Student: The target is a plasmid stabilization system protein from TACK group archaea, possibly just one domain of it.

Target sequence: MLAVKIHKSALKELNSLPTNMRSKILYACKSMTNDPFEGDVKPLTGLSGVFRKRVGDYRIAFSVNFAANEVLIIKIGKREKFYEEL

Starting binder: QRFEERVSIMFGGSRRLTEAFLEAYRVFKRRGVEEALREFRRALRRQRERSPEEEERVFERGYLLFSVLENQ

Predicted starting complex, target first:
């Protein structure tokens, strides 16, 4: 199983979410230990090796490194604000 | 070994899908992502019977995997 790690800035974003949305995002992150591409996942245009997972109104930017056996959560944000800050 | 195990997990433990992807991965290493995707689609079609929707889902998963590998 892949180790899921959360970048420090993404952790701050996660901790600022309403409780119910934080729980949904954490569940999605946990599922990435088994299958990072489950759900609504697409590559991010212009950021090679970075993917976006949609969870309701929120997006999770992440990368996968099979050699390191890990998924890195890079950014969490709502809709348009998510893309503006990339 | 570890790579094959990760591929197997990504395809739900299916030996057929894992082998199809690994065949395409050998092409990827020699000829790049475009040729690998063509080989993967051919290998999926050779395995018989999936609905077009199922084949496309499996193909898209392989596409995402090659996107990771292209950056490693």
């Amino acid at each position: 199983m892949l180790a899921v790690k959360i970048h420090k800035s993404a952790l701050k974003e996660l901790n600022s979410l309403p409780t119910n949305m934080r729980s949904k995002i954490l569940y999605a992150c946990k599922s990435m230990t088994n299958d990072p591409f489950e759900g609504d996942v697409k590559p991010l245009t212009g950021l090679s090796g970075v993917f976006r997972k949609r969870v309701g109104d929120y997006r999770i930017a992440f990368s996968v490194n099979f050699a390191a056996n890990e998924v890195l959560i890079i950014k969490i944000g709502k809709r348009e604000k998510f893309y503006e800050e990339l | 070994q570890r790579f094959e195990e990760r591929v197997s997990i990504m395809f739900g433990g299916s030996r057929r899908l894992t082998e199809a992807f690994l065949e395409a991965y050998r092409v990827f290493k020699r000829r790049g992502v475009e040729e690998a995707l063509r080989e993967f689609r051919r290998a999926l079609r050779r395995q018989r019977e999936r609905s077009p929707e199922e084949e496309e889902r499996v193909f898209e998963r392989g596409y995402l995997l090659f996107s990771v590998l292209e950056n490693q």

What is the site like?

Tutor: It centres on the target's hydrophobic Phe37, Pro43, Phe51, Val64 and Phe66, bordered by polar residues such as Asn34, Asp35, Ser48, Asn65 and Asn69. The binder meets it with its first and fourth helices. All structures and outcomes here are computational predictions, and none has been measured.

Student: The starting design is our incumbent, the best so far. How does a mutant with Arg6Leu, Tyr63Phe and Ser67Ala compare?

Tutor: Arg6 lies against target Phe66 and hydrogen-bonds to Asn69, while Tyr63 and Ser67 touch target Pro43 and Phe51. The mutant is a far poorer predicted binder, with no reliable pose. Each edit removes a polar group, but their effects cannot be separated.

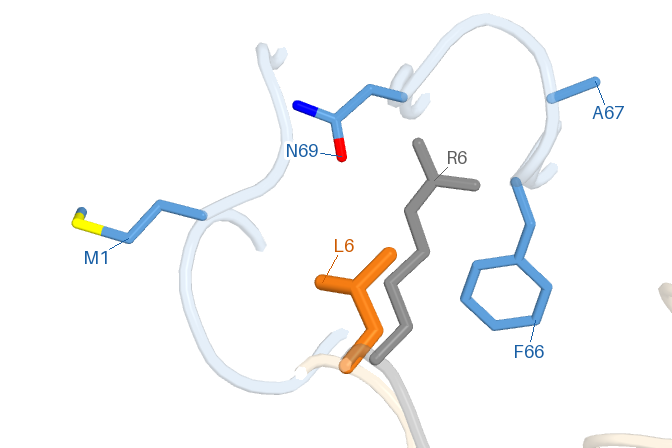
Arg6Leu near target Phe66 and Asn69, with the old side chain gray, the new one orange and target residues blue. Throughout, dashed lines are the polar contacts of just the one model drawn; the text counts only contacts that most of the models share.

Student: What about Arg6Gly with Asn71Ser?

Tutor: Besides Arg6, this changes Asn71 in helix four, which hydrogen-bonds to target Ser48 and touches Gly49. The predicted loss is large, and the binder's placement becomes uncertain. Both shorter residues may forfeit hydrogen bonds, and glycine can also loosen a helix.

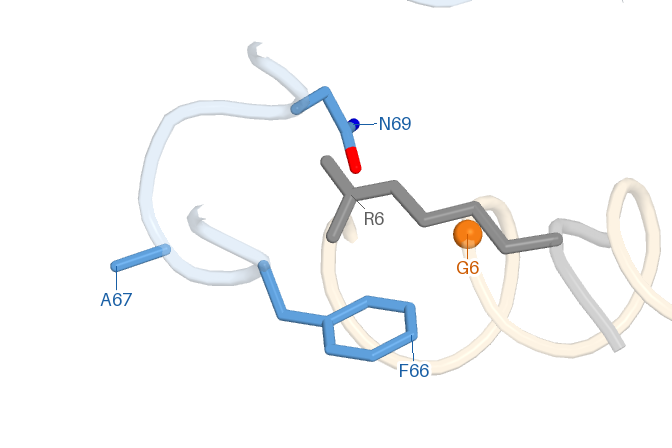
Arg6Gly near target Phe66, Ala67 and Asn69.

Student: And Val68Phe alone?

Tutor: Val68, in helix four, nestles among target Phe37, Phe51, Val64 and Phe66. The edit is expected to reduce affinity sharply. No convincing complex emerges, probably because the ring is too bulky for this space.

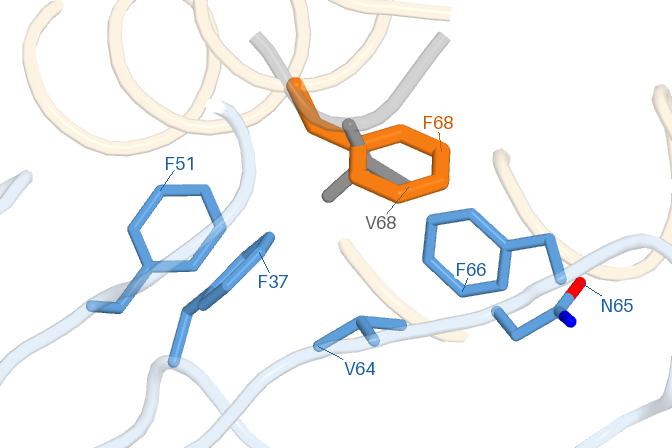
Val68Phe amid target Phe37, Phe51, Val64 and Phe66.

Student: How about Val68Ile with Leu65Asn?

Tutor: Leu65, a turn before Val68, rests on target Phe37 and Phe66. The pair is predicted to impair binding severely, leaving no dependable pose. Asparagine suits aromatic neighbours poorly, and isoleucine may crowd position 68; either could be responsible.

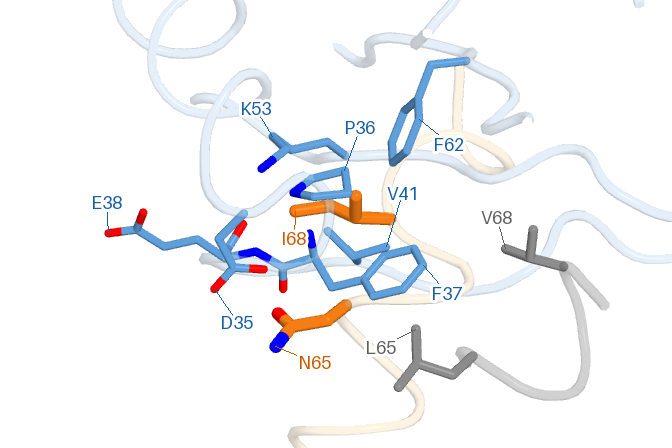
Val68Ile and Leu65Asn overlaid on the earlier pose, with target Pro36, Phe37 and Val41.

Student: What does Gln72Met do?

Tutor: Gln72, the binder's last residue, touches and hydrogen-bonds to target Asn65. This mutant is far inferior by the score and cannot be placed with confidence. Methionine is similar in size but lacks the amide, suggesting that hydrogen bonding matters here.

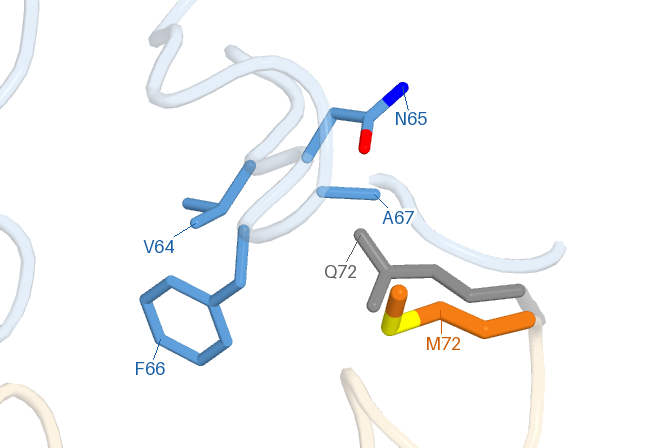
Gln72Met near target Asn65 and Phe66.

Student: And Met10Tyr with Asn71Ala?

Tutor: Met10, in helix one, lies on target Asp35 and Pro36, and Asn71 meets the target's Ser48 loop. A large predicted loss follows, without a trustworthy pose. The stiff ring may fit badly, or the missing amide may matter.

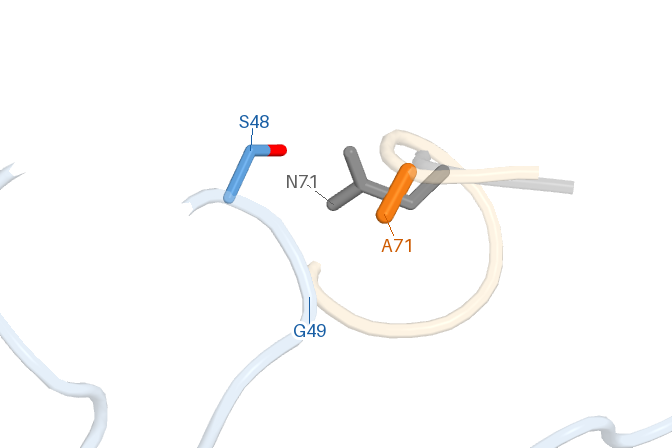
Asn71Ala beside target Ser48 and Gly49.

Student: What about Glu34Asp with Leu65Met?

Tutor: Binder Glu34, in helix three, has no consistent target contact, while Leu65 meets target Phe37 and Phe66. The mutant is a better predicted binder and becomes the incumbent. Met65 keeps both partners, and Asp34 stays off the interface. Binder Arg6 trades its bond to target Asn69 for one to the Asn34 backbone, and Met10 reaches target Phe37. Flexible methionine may settle better between the rings, though neither edit is isolated.

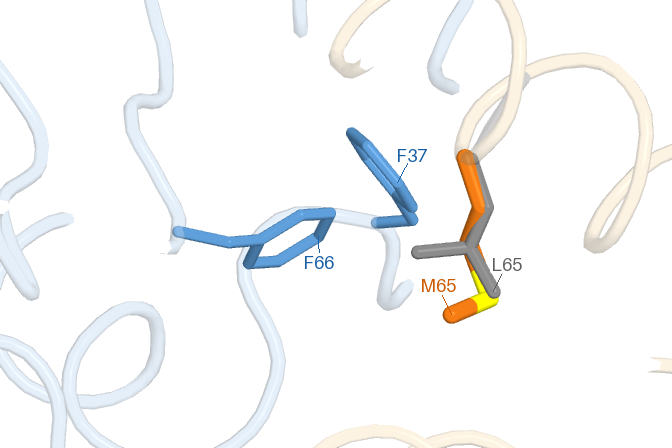
Leu65Met with target Phe37 and Phe66.

Student: On that background, what of Arg6Gln, Ile9Gln and Pro52Lys?

Tutor: Arg6 now touches target Leu2 and Phe66 and bonds to the Asn34 backbone. Ile9 only grazes that asparagine, and Pro52, in helix four, has no regular partner. The trio is expected to enhance affinity and is carried forward. Gln6 hydrogen-bonds to target Asn69 and the Phe66 backbone, and Gln9 to the backbones of target Met1, Thr33 and Asn34. Binder Phe3 and Leu69 also reach target Phe66. Amides plausibly suit these exposed backbone groups, though Lys52 could help the helix without touching the target.

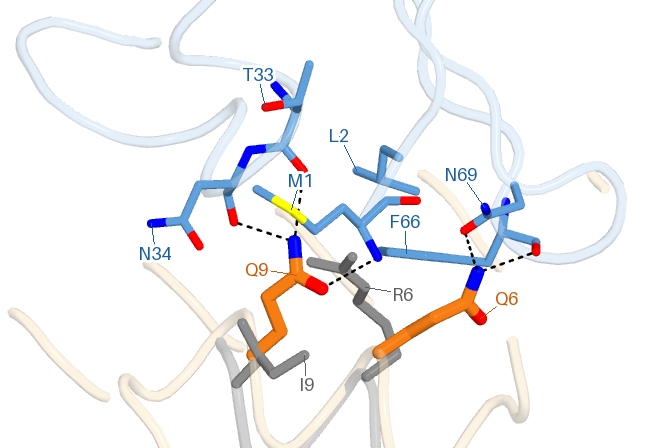
Arg6Gln and Ile9Gln with target Met1, Thr33, Asn34, Phe66 and Asn69.

Student: How do Gln9His and Leu64Lys fare?

Tutor: Gln9 makes those backbone bonds, and Leu64, in helix four, covers target Phe37, Pro43 and Phe51. The result is a predicted loss. His9 bonds only to target Asn34. Lys64 bonds to the target's Val41 backbone but leaves Pro43, and several neighbouring packing contacts go. A charge may be unwelcome on this hydrophobic patch, although histidine could share the blame.

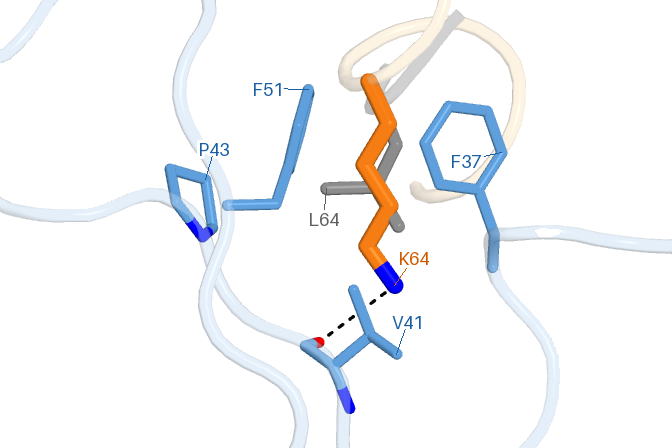
Leu64Lys with target Phe37, Val41, Pro43 and Phe51.

Student: And Val68Ala?

Tutor: Val68 currently touches target Phe51, Val64 and Phe66. The edit is predicted to improve binding, so Ala68 joins the incumbent. It touches only target Phe51, so the contacts alone don't explain the gain. Perhaps a smaller side chain lets the helix sit more comfortably, and alanine also favors helices more than valine does.

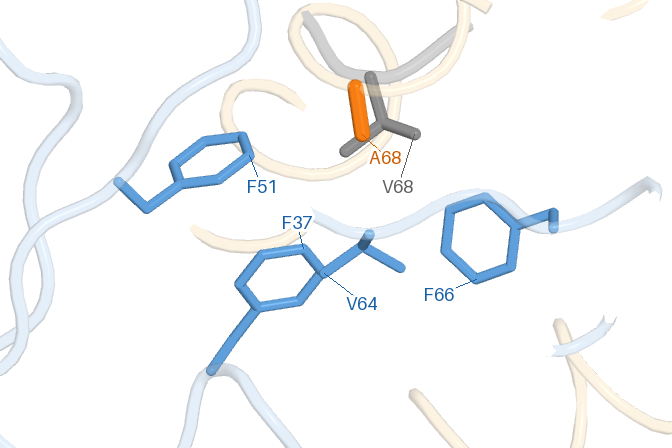
Val68Ala with target Phe37, Phe51, Val64 and Phe66.

Student: What happens with Gln1Glu and Tyr63Arg?

Tutor: Gln1, at the binder's tip, touches target Met1 and bonds to its backbone, while Tyr63 leans on target Pro43. This mutant is inferior by the score. Neither charged replacement finds a lasting partner, and binder Gln9 loses its bonds to target Thr33 and Asn34, which may contribute.

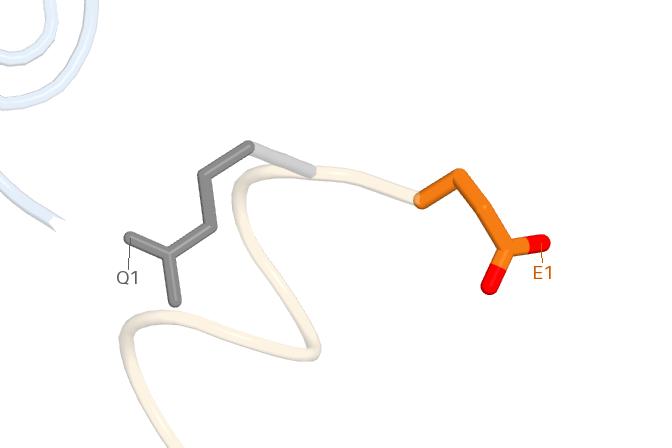
Gln1Glu, with the old binder overlaid on the new pose and no target residue close enough to draw.

Student: And Leu64Trp with Gln72Tyr?

Tutor: Leu64 spans target Phe37, Val41, Pro43 and Phe51. Gln72 touches target Asn65 and Phe66 and bonds to the latter's backbone. The pair is expected to reduce affinity. Trp64 keeps the same partners, and Tyr72 swaps the backbone bond for one to target Ser63. Binder Ser67 and Ala68 leave target Phe51, as though the larger rings displace the helix.

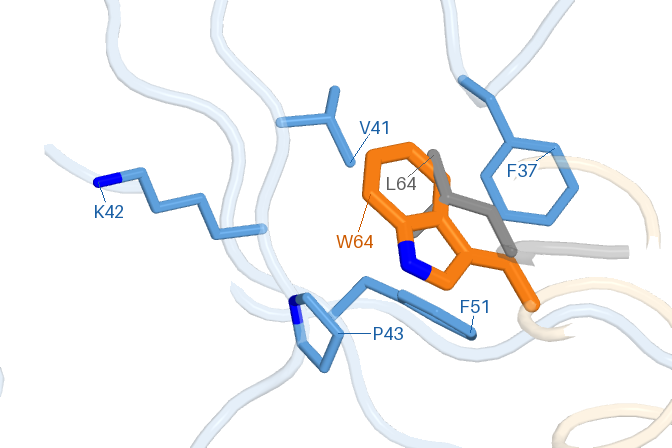
Leu64Trp with target Phe37, Val41, Pro43 and Phe51.

Student: What about Gln6Leu, Ala68Phe and Gln72Met?

Tutor: Both glutamines bond to the target's Phe66 backbone, and Ala68 touches target Phe51. The mutant is a much poorer predicted binder, with no credible pose. That fits the earlier single edits, in which Phe68 and Met72 each bring a large predicted loss. Leucine's share is unknown.

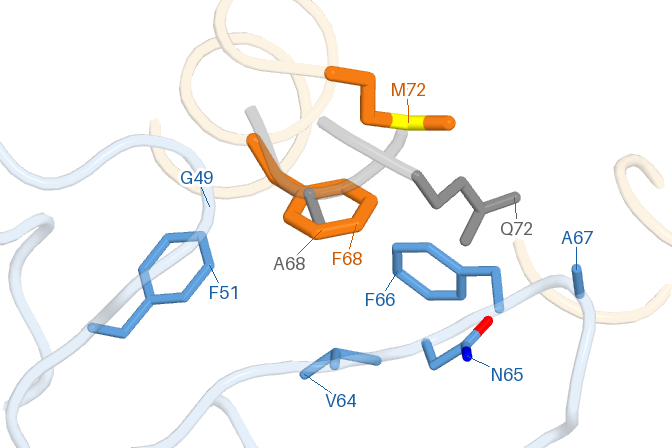
Ala68Phe and Gln72Met near target Phe51, Val64, Asn65 and Phe66.

Student: And Leu64Asn with Ala68Asp?

Tutor: Both old side chains face the hydrophobic patch around target Phe51. Binding is predicted to be severely impaired, and the pose is unresolved. Burying an amide and a carboxylate there probably strips away their water with little in return.

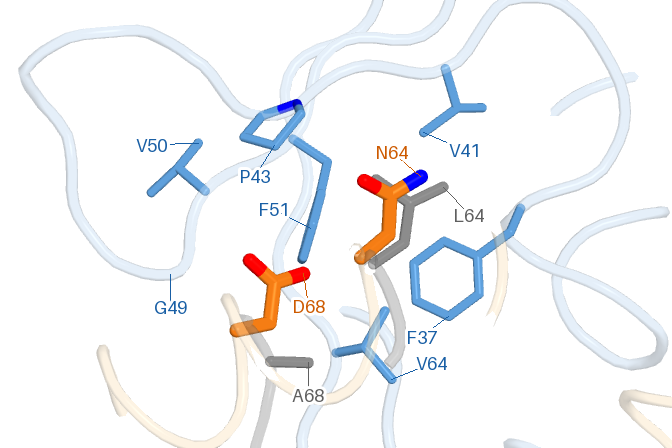
Leu64Asn and Ala68Asp overlaid on the earlier pose, with target Phe37, Pro43 and Phe51.

Student: How about Tyr63Leu with Gln72Lys?

Tutor: Tyr63 contacts target Pro43, and Gln72 contacts target Asn65 and Phe66. This is a predicted loss. Neither replacement holds on to the target. The missing glutamine bond is a plausible cause, though leucine may contribute.

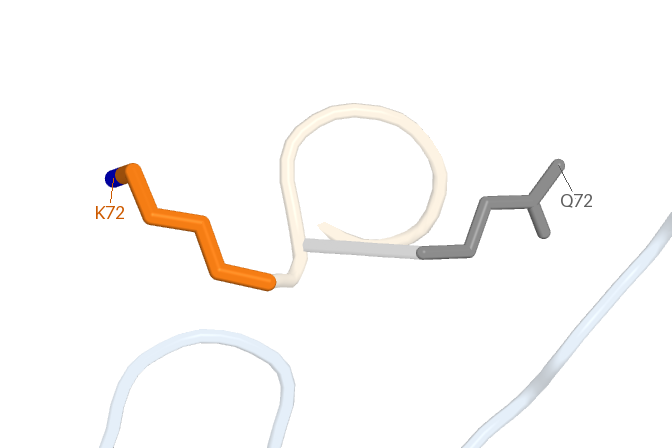
Gln72Lys, with the old binder overlaid on the new pose and no target residue within drawing range.

Student: What do Gln9Asp, Arg61Glu and Tyr63Lys do?

Tutor: Gln9 bonds to the backbones of target Thr33 and Asn34, Arg61 in helix four forms a salt bridge with target Asp35, and Tyr63 meets target Pro43. The mutant is far inferior by the score, and its placement is unreliable. Glu61 would likely repel that aspartate, and the Asp9 side chain cannot donate hydrogen bonds to backbone carbonyls.

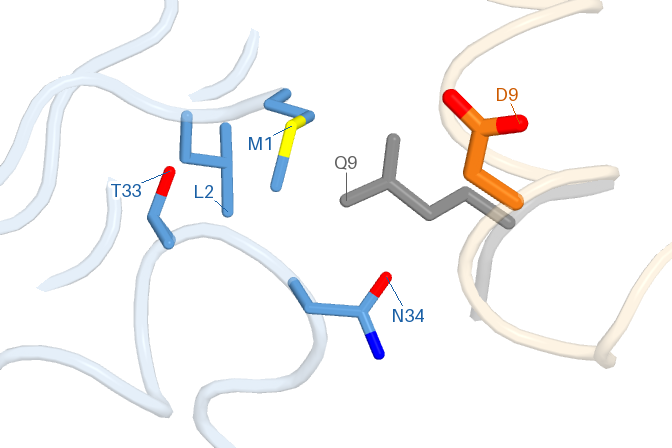
Gln9Asp overlaid on the earlier pose, near target Met1, Thr33 and Asn34.

Student: And Tyr63Phe with Leu64Gln?

Tutor: Both old residues touch target Pro43, and Leu64 also covers target Phe37, Val41 and Phe51. These edits are expected to reduce affinity greatly. Phe63 keeps its contact, but Gln64 retains only the two target phenylalanines, and binder Met65 leaves Phe37. A polar group at 64 seems the likelier cause, though it is not isolated.

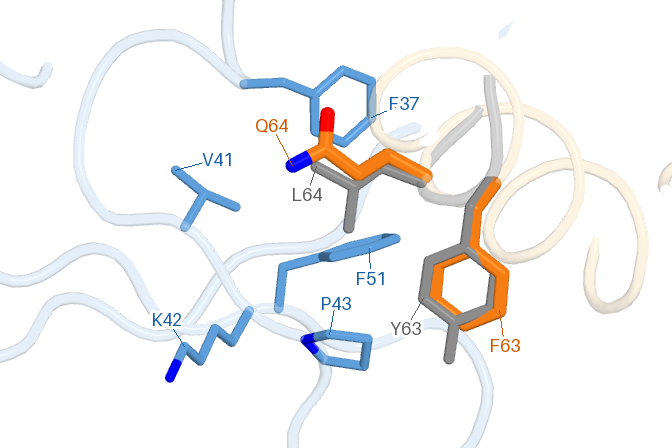
Leu64Gln and Tyr63Phe with target Phe37, Val41, Pro43 and Phe51.

Student: What about Gln6Thr with Ala68Phe?

Tutor: Gln6 bonds to target Phe66 and Asn69, and Ala68 sits against target Phe51. The predicted loss is large, with no well-defined complex. Crowding at 68 could be enough, and threonine may also be too short for glutamine's bonds.

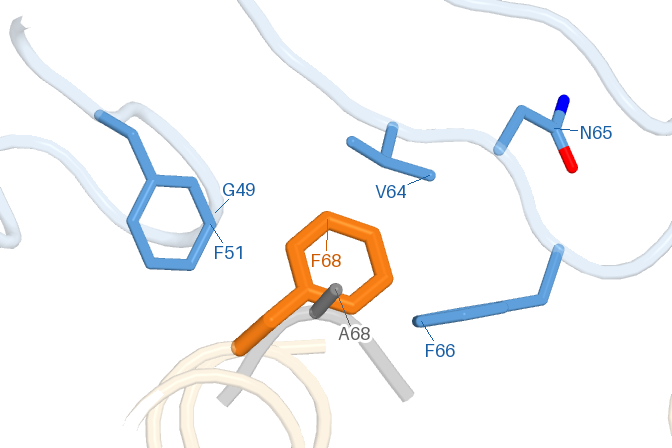
Ala68Phe near target Phe51, Val64 and Phe66.

Student: And Val33Phe with Arg61Lys?

Tutor: Binder Val33, in helix three, makes no sustained target contact, and Arg61 pairs with target Asp35. The mutant is superior by the score and becomes the incumbent. Lys61 preserves the salt bridge, while Phe33 stays off the interface. Binder Met10 shifts from target Phe37 to Asp35, Tyr63 leaves target Pro43, and Asn71 loses its bond to target Ser48. These changes don't readily explain the gain, and neither edit can be credited alone.

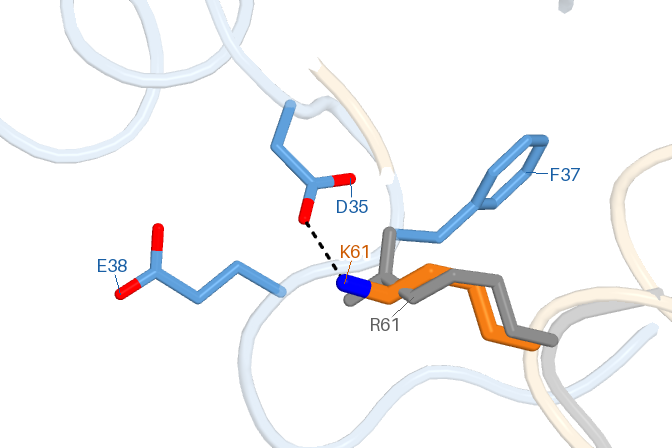
Arg61Lys with target Asp35, Phe37 and Glu38.

Student: Which design is best overall?

Tutor: That last one, a far better predicted binder than the start, with a confidently modelled interface. It carries Arg6Gln, Ile9Gln, Val33Phe, Glu34Asp, Pro52Lys, Arg61Lys, Leu65Met and Val68Ala.

Final sequence: QRFEEQVSQMFGGSRRLTEAFLEAYRVFKRRGFDEALREFRRALRRQRERSKEEEERVFEKGYLMFSALENQ

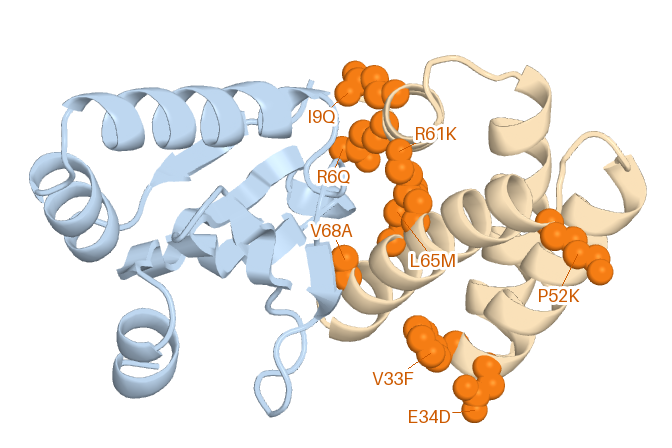
The final complex, with the target pale blue, the binder pale orange and side chains that differ from the start as orange spheres.

Student: So what does this target want from a binder?

Tutor: The predictions favor a hydrophobic face of modest bulk on helix four: leucine at 64 over target Phe37, Val41, Pro43 and Phe51, methionine at 65 against target Phe37 and Phe66, and a small alanine at 68. Binder Phe3 and Leu69 add packing on target Phe66.

Around that core, they favor glutamines at 6, 9 and 72 that hydrogen-bond to the target's backbone, and a positive charge at 61 facing target Asp35. The clearest things to avoid are a bulky ring at 68 and swapping the amide at 72 for methionine. Polar or charged residues at 64, 65 and 68, tryptophan at 64 and an acid at 61 also look unfavorable, though that evidence comes only from combined edits.